# Designing an antibody against a DUF3297 family protein

A loop proline, flanked by an aspartate and an arginine, marks one side of the binding site on this DUF3297 family protein from Burkholderiales. The binder is an antibody Fv, numbered sequentially along each chain. All structures and binding effects here come from computation, not experiment.

Target: MSDTTRPPLPDHLSVDPRSPHFHREVCEHAIGIRFNGKERQDVEEYCVSEGWIKVPAGRTLDRKGRPLLIKLKGAVEAYYA

Starting design: VH: EVHLVESGGGLVQPGRSLRLSCAASGFTFENYNMHWVRQAPGKGLEWVSDIEAYNGGAGYADSVKGRFTVSRDNAKNSLYLQMNSLRGEDTAIYYCAKVPNGGIGMFKNTLDVWGQGTTVTVSS VL: DIQMTQSPILLSASVGDRVTITCRASQSVYNFLNWYQQRTNGSPRLLIYAASKLQSGVPSRFSGSGSGTDFTLTINSLQPDDEADYYCQQSDIYFPITFGAGTRLEIK

Initially, heavy-chain CDR-H3 lies against the target strands carrying I31 and V43, while the light chain covers the loop around target P17. Each step modifies the incumbent, the best design so far.

## Step 1

Q: Does heavy-chain N31F reduce affinity for the target?

A: No, predicted affinity seems steady. The CDR-H1 asparagine only grazes target Q41, and phenylalanine merely brushes target E39 and Q41. The ring finds little to bury, and the incumbent stays.

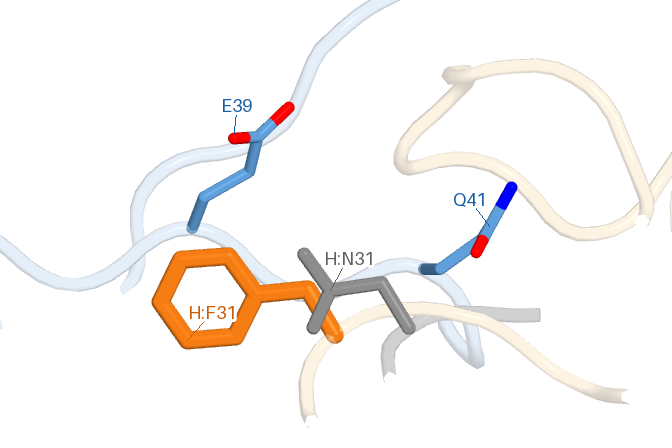
Heavy-chain N31F near target E39 and Q41, with the old side chain gray, the new one orange and target residues blue. Here and below, any dashes link polar atoms that lie close in one sampled model; the text goes by what most predictions agree on, which may be fewer bonds.

## Step 2

Q: I need a binder at least as good as the incumbent. Does heavy-chain G102R/light-chain I93L clear that bar?

A: Yes, it is predicted to surpass it by far, and becomes the incumbent. In CDR-H3, glycine's backbone hydrogen bond to target Q41 gives way to an arginine that packs against target A30 and bonds backbone to backbone with target I31. In CDR-L3, isoleucine rests on target E44, whereas leucine reaches target V15 and D16, plausibly a better setting for a hydrocarbon. Neither substitution can be credited alone.

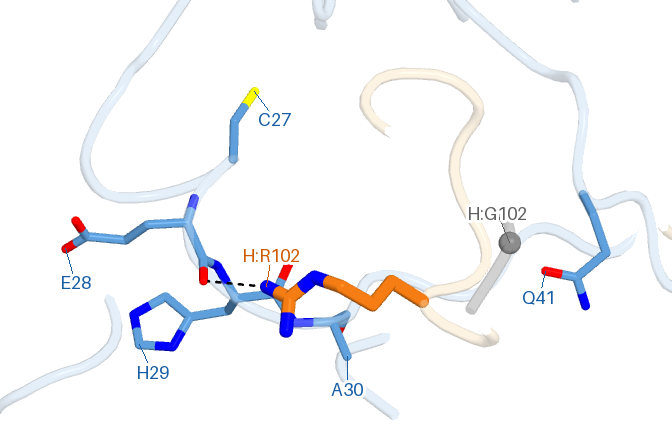
Heavy-chain G102R with target H29, A30 and Q41.

## Step 3

Q: Is light-chain S52Y predicted to be the better binder?

A: No, it is predicted to be far worse and is dropped. The CDR-L2 serine has no lasting contact, while tyrosine hydrogen-bonds to R24 and E28 on a target helix. These added bonds leave the loss unexplained.

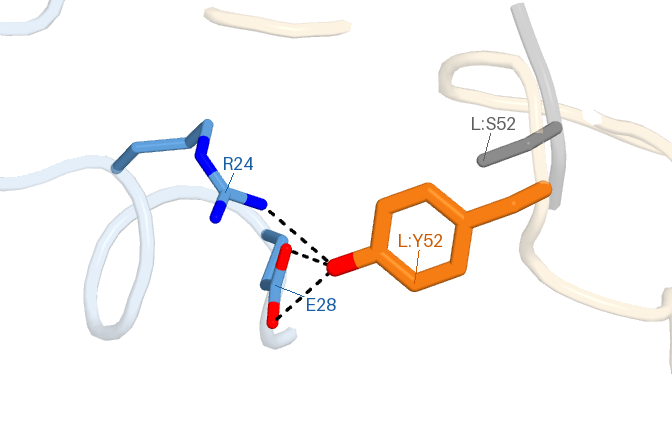
Light-chain S52Y with target R24 and E28.

## Step 4

Q: Does heavy-chain G105N weaken binding?

A: Yes, predicted affinity falls, so glycine stays. Asparagine keeps the CDR-H3 backbone bond to target V43, adds packing against target D42 and E44, and hydrogen-bonds to the latter. Despite these additions, a side chain may strain a loop lying so close to the strand.

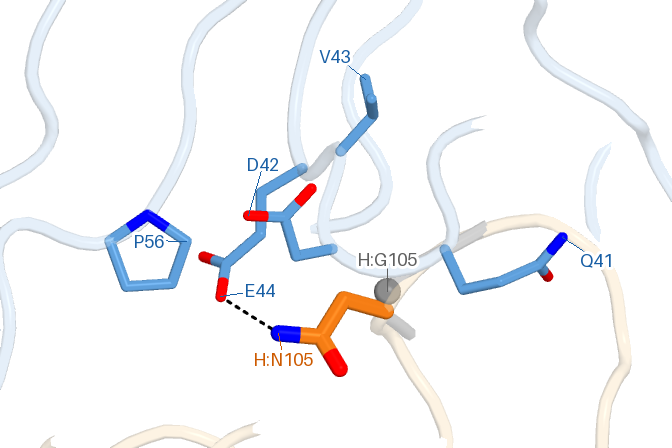
Heavy-chain G105N with target D42, V43 and E44.

## Step 5

Q: Does light-chain Y30L at least match the incumbent?

A: No, it is predicted to fall far short. The CDR-L1 tyrosine covers target P17 and R18, but leucine reaches only the proline. Light-chain F32 also loses target P17, and light-chain D92 its salt bridge to target R18. The broad ring probably supports this whole cluster, and it is retained.

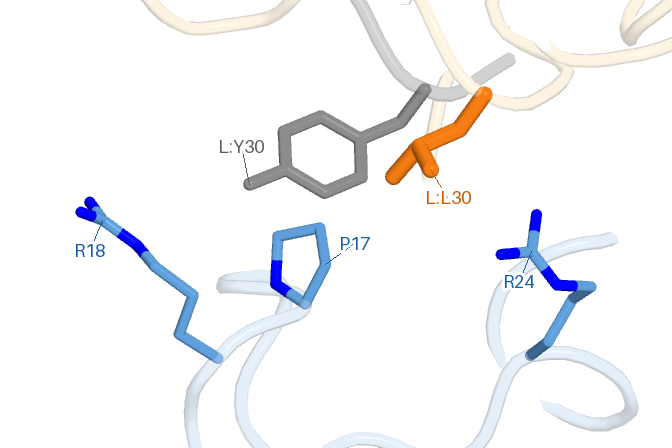
Light-chain Y30L with target P17 and R18.

## Step 6

Q: Is heavy-chain I104L predicted to bind better?

A: Yes, it is predicted better and becomes the incumbent. Isoleucine packs against target V15 and I31, and leucine extends this to target I33. Moving the branch outward may suit this hydrophobic patch. Backbone bonds from heavy-chain 102 and 104 to target I31 disappear, while heavy-chain N109 gains a hydrogen bond to target R59.

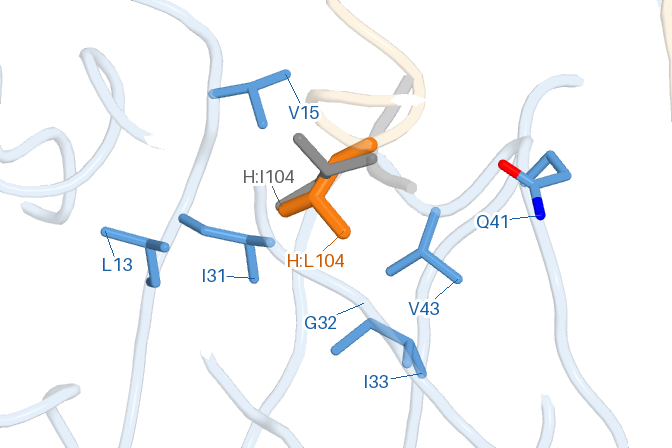
Heavy-chain I104L with target V15, I31 and I33.

## Step 7

Q: Does light-chain Y94S reduce affinity?

A: Yes, predicted affinity drops sharply, so tyrosine stays. This CDR-L3 residue hydrogen-bonds to target D16 and packs against target D16, R18, R66 and P67. Serine holds none of these, and the binder shifts. Its hydroxyl presumably lacks the reach to bridge the two target loops.

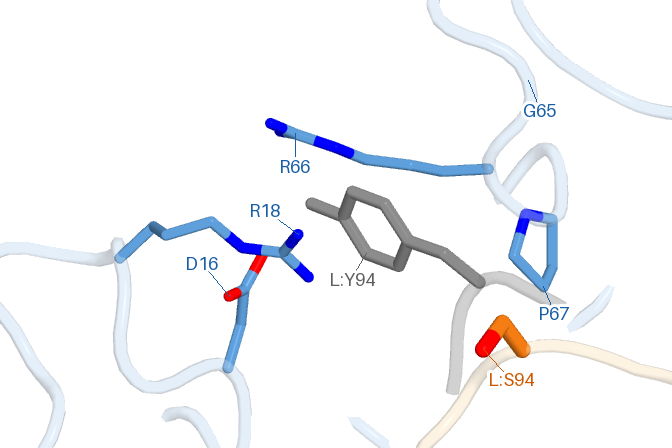
Light-chain Y94S with target D16, R18, R66 and P67.

## Step 8

Q: Is light-chain P96G at least as good as the incumbent?

A: No, it is predicted to fall well below it and is discarded. Proline only skims target R59, and glycine has no stable contact. Yet the binder moves, and heavy-chain G105 loses its bond to target V43. Proline's rigidity may keep CDR-L3 in shape.

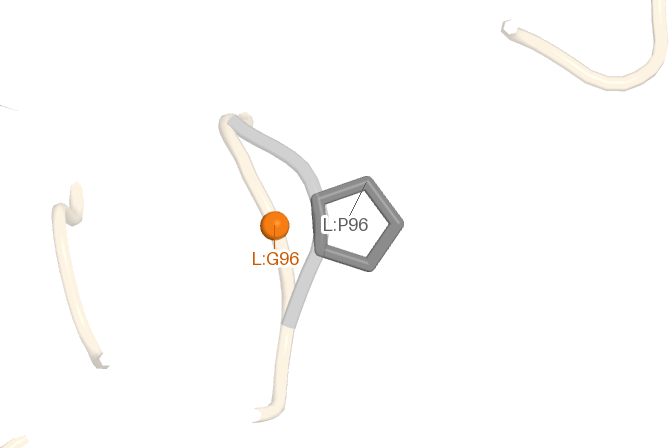
Light-chain P96G, with the old binder laid onto the new pose and no target residue close enough to draw.

## Step 9

Q: Is heavy-chain L104M predicted to be the better binder?

A: No, it is predicted comparable, so leucine stays. Methionine keeps target V15, I31 and I33, adds target V43, E44 and Y46, and restores a backbone bond to target I31. The cost of ordering a flexible side chain may offset its wider reach.

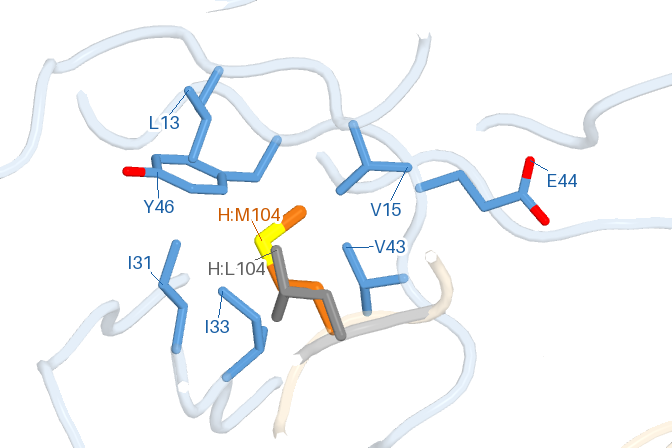
Heavy-chain L104M with target V15, I31, I33, V43, E44 and Y46.

## Step 10

Q: Does heavy-chain N101F/light-chain Y30D lower affinity?

A: Yes, predicted affinity falls steeply, and both are dropped. The CDR-H3 asparagine grazes target Q41, whereas phenylalanine lies against target A30, I31, G32 and A81. Aspartate trades tyrosine's packing on target P17 and R18 for a salt bridge to target R24, and the binder shifts. Losing the tyrosine ring fits step 5, though either substitution could contribute.

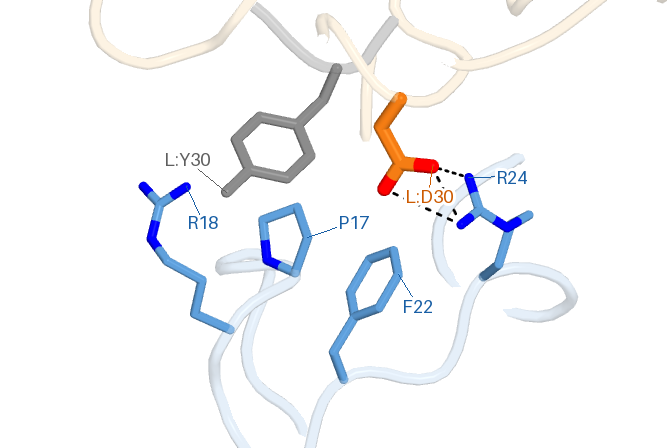
Light-chain Y30D with target P17, R18 and R24.

## Step 11

Q: Does heavy-chain Y32F/light-chain L93F hold the incumbent's level?

A: No, it is predicted to fall short, and neither is kept. In CDR-H1, a glancing contact with target Q41 becomes firmer packing. In CDR-L3, phenylalanine keeps target V15 and D16 and adds target E44. However, heavy-chain E52 loses target G58, and heavy-chain L104 loses target I33. Added bulk may disturb the fit, but the two effects cannot be separated.

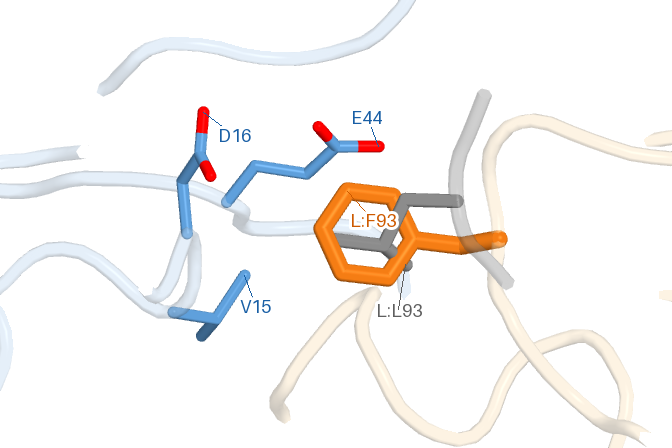
Light-chain L93F with target V15, D16 and E44.

## Step 12

Q: Is heavy-chain N101L predicted to improve binding?

A: No, it is predicted to be much worse, so asparagine stays. Leucine presses on target Q41, which asparagine only brushes. Heavy-chain Y54 and E52 lose their hydrogen bonds to the backbones of target Q41 and G58, respectively, as with phenylalanine in step 10. A larger hydrophobic group here may unseat CDR-H2.

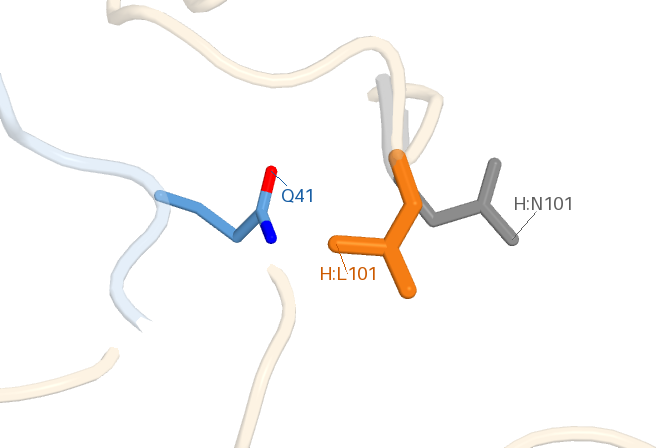
Heavy-chain N101L with target Q41.

## Step 13

Q: Does heavy-chain G103P/light-chain Y94L reduce affinity?

A: Yes, predicted affinity decreases greatly, and the incumbent stands. The CDR-H3 glycine skims target H29, A30 and I31, while proline rests on target Q41. Leucine keeps only target R66 of tyrosine's partners, and the binder shifts. Step 7 suggests that losing tyrosine could suffice, so proline's own effect is unknown.

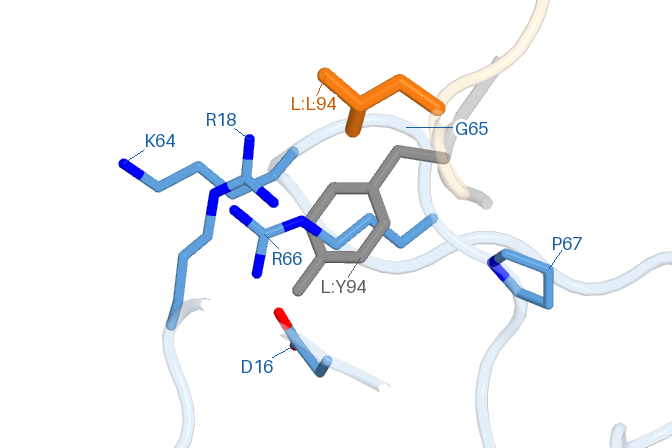
Light-chain Y94L with target D16, R18, R66 and P67.

## Step 14

Q: Does heavy-chain L104V/light-chain F32L match or beat the incumbent?

A: No, it is predicted to trail far behind and is set aside. In the incumbent, the leucine covers target V15, I31 and I33, and the CDR-L1 phenylalanine sits against target P17. The variant cannot be placed reliably, so its contacts are unknown. Shrinking both side chains may remove too much hydrophobic packing.

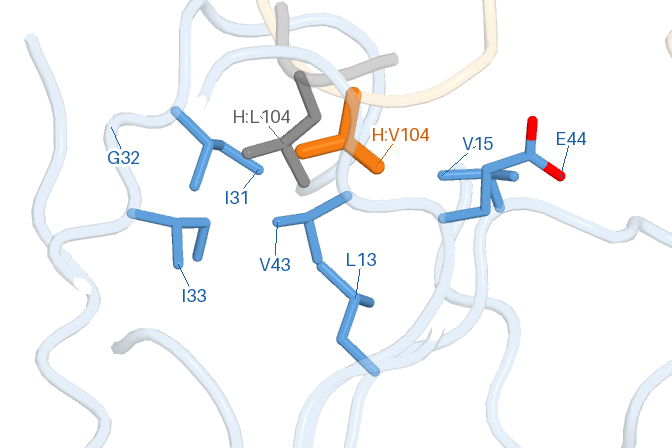
Heavy-chain L104V with target V15, I31 and I33.

## Step 15

Q: Is heavy-chain N55I/K108Y predicted to be the better binder?

A: No, it is predicted far worse, and neither carries forward. The CDR-H2 asparagine hydrogen-bonds to the backbone of target P56, and the CDR-H3 lysine forms a salt bridge with target E44. No trustworthy binding mode emerges for the variant. Isoleucine lacks a side-chain donor and tyrosine a positive charge, so either could be responsible.

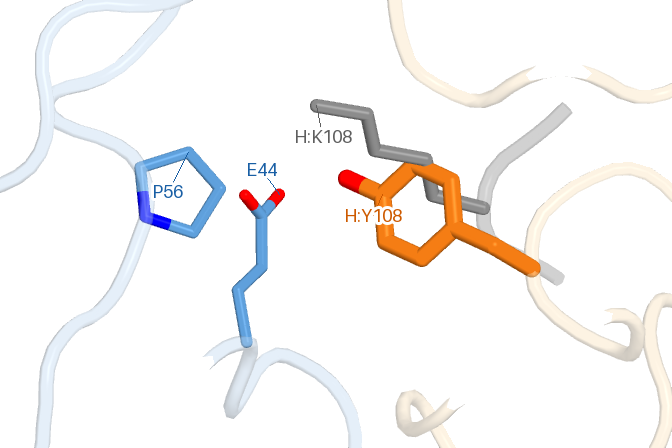
Heavy-chain K108Y with target E44 and P56.

## Step 16

Q: Does heavy-chain R102L weaken binding?

A: No, predicted affinity seems unchanged, and arginine stays. In this incumbent it only grazes target A30 and Q41, and leucine grazes just the alanine. The charge appears dispensable, so it is unlikely to explain step 2.

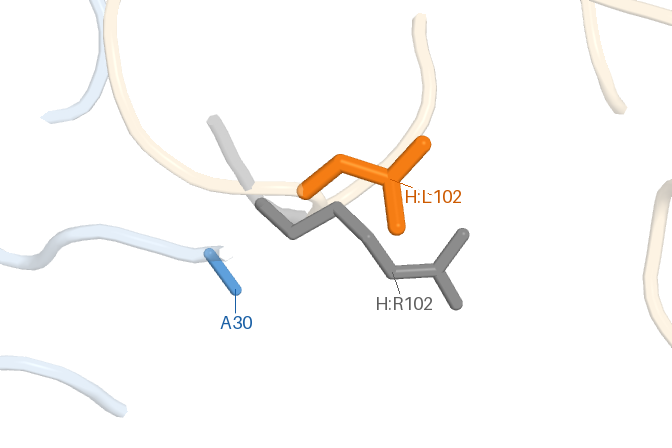
Heavy-chain R102L with target A30.

## Step 17

Q: Does light-chain D92W/Y94R clear the bar set by the incumbent?

A: No, it is predicted to miss by a wide margin and is dropped. Tryptophan replaces the CDR-L3 salt bridge to target R18 with packing on target P17 and R66 and a backbone hydrogen bond to the latter. Arginine abandons tyrosine's contacts, merely brushing target G58, and the binder moves. Adding net positive charge near the target's arginines may compound the loss of the ring.

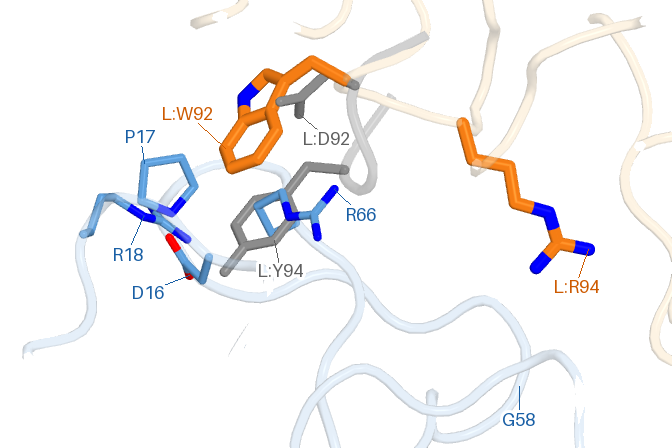
Light-chain D92W/Y94R with target D16, P17, R18, G58 and R66, the old binder laid onto the new pose.

## Step 18

Q: Is heavy-chain N109T predicted to bind better?

A: No, it is predicted to be far worse, so asparagine remains. Its hydrogen bond from CDR-H3 to target R59 disappears, and threonine makes no lasting contact. The binder shifts, losing its bonds to target G58 and V43. The shorter, branched side chain probably cannot reach the arginine and may distort the loop.

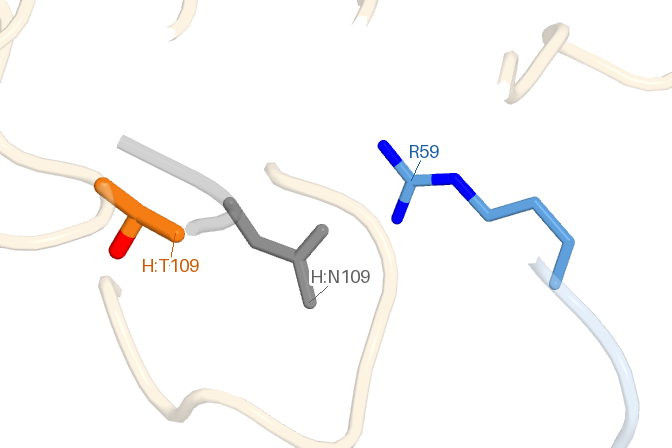
Heavy-chain N109T with target R59.

## The final design

The best design comes from step 6 and carries heavy-chain G102R/I104L with light-chain I93L. It is predicted to bind far better than the start, with a confidently modelled interface.

Final design: VH: EVHLVESGGGLVQPGRSLRLSCAASGFTFENYNMHWVRQAPGKGLEWVSDIEAYNGGAGYADSVKGRFTVSRDNAKNSLYLQMNSLRGEDTAIYYCAKVPNRGLGMFKNTLDVWGQGTTVTVSS VL: DIQMTQSPILLSASVGDRVTITCRASQSVYNFLNWYQQRTNGSPRLLIYAASKLQSGVPSRFSGSGSGTDFTLTINSLQPDDEADYYCQQSDLYFPITFGAGTRLEIK

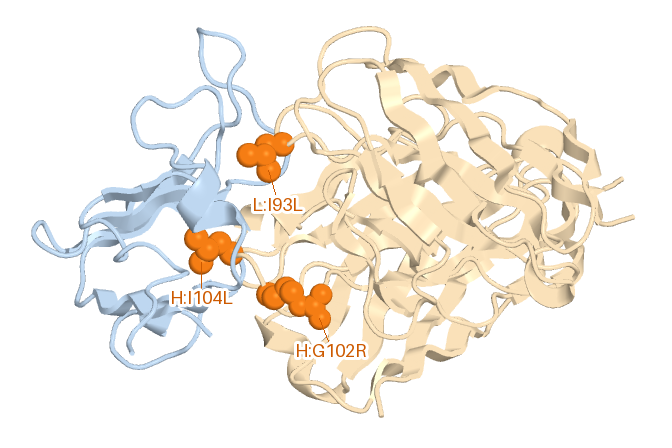
The final complex, with the target pale blue, the binder pale orange and side chains that differ from the start as orange spheres.

## What the target wants

For the hydrophobic patch of target V15, I31 and I33, the predictions favor leucine or methionine at heavy-chain 104. Beside it, they favor glycine at heavy-chain 105, whose backbone pairs with target V43.

Around target D16, P17 and R18, they favor tyrosines at light-chain 30 and 94, with light-chain P96 probably shaping CDR-L3. Light-chain F32, D92 and L93 complete this cluster, though none is tested alone.

Among polar contacts, they favor heavy-chain N109 against target R59. The final model also pairs heavy-chain D50 with target R59 and heavy-chain K108 with target E44, while heavy-chain E52, Y54 and N55 hydrogen-bond to the target backbone. Their individual worth is untested.

Heavy-chain 31 and 102 appear tolerant. The predictions argue against replacing either light-chain tyrosine, putting large hydrophobic groups at heavy-chain 101, or placing tyrosine at light-chain 52. Extra contacts alone do not ensure better predicted binding, especially when existing ones are displaced.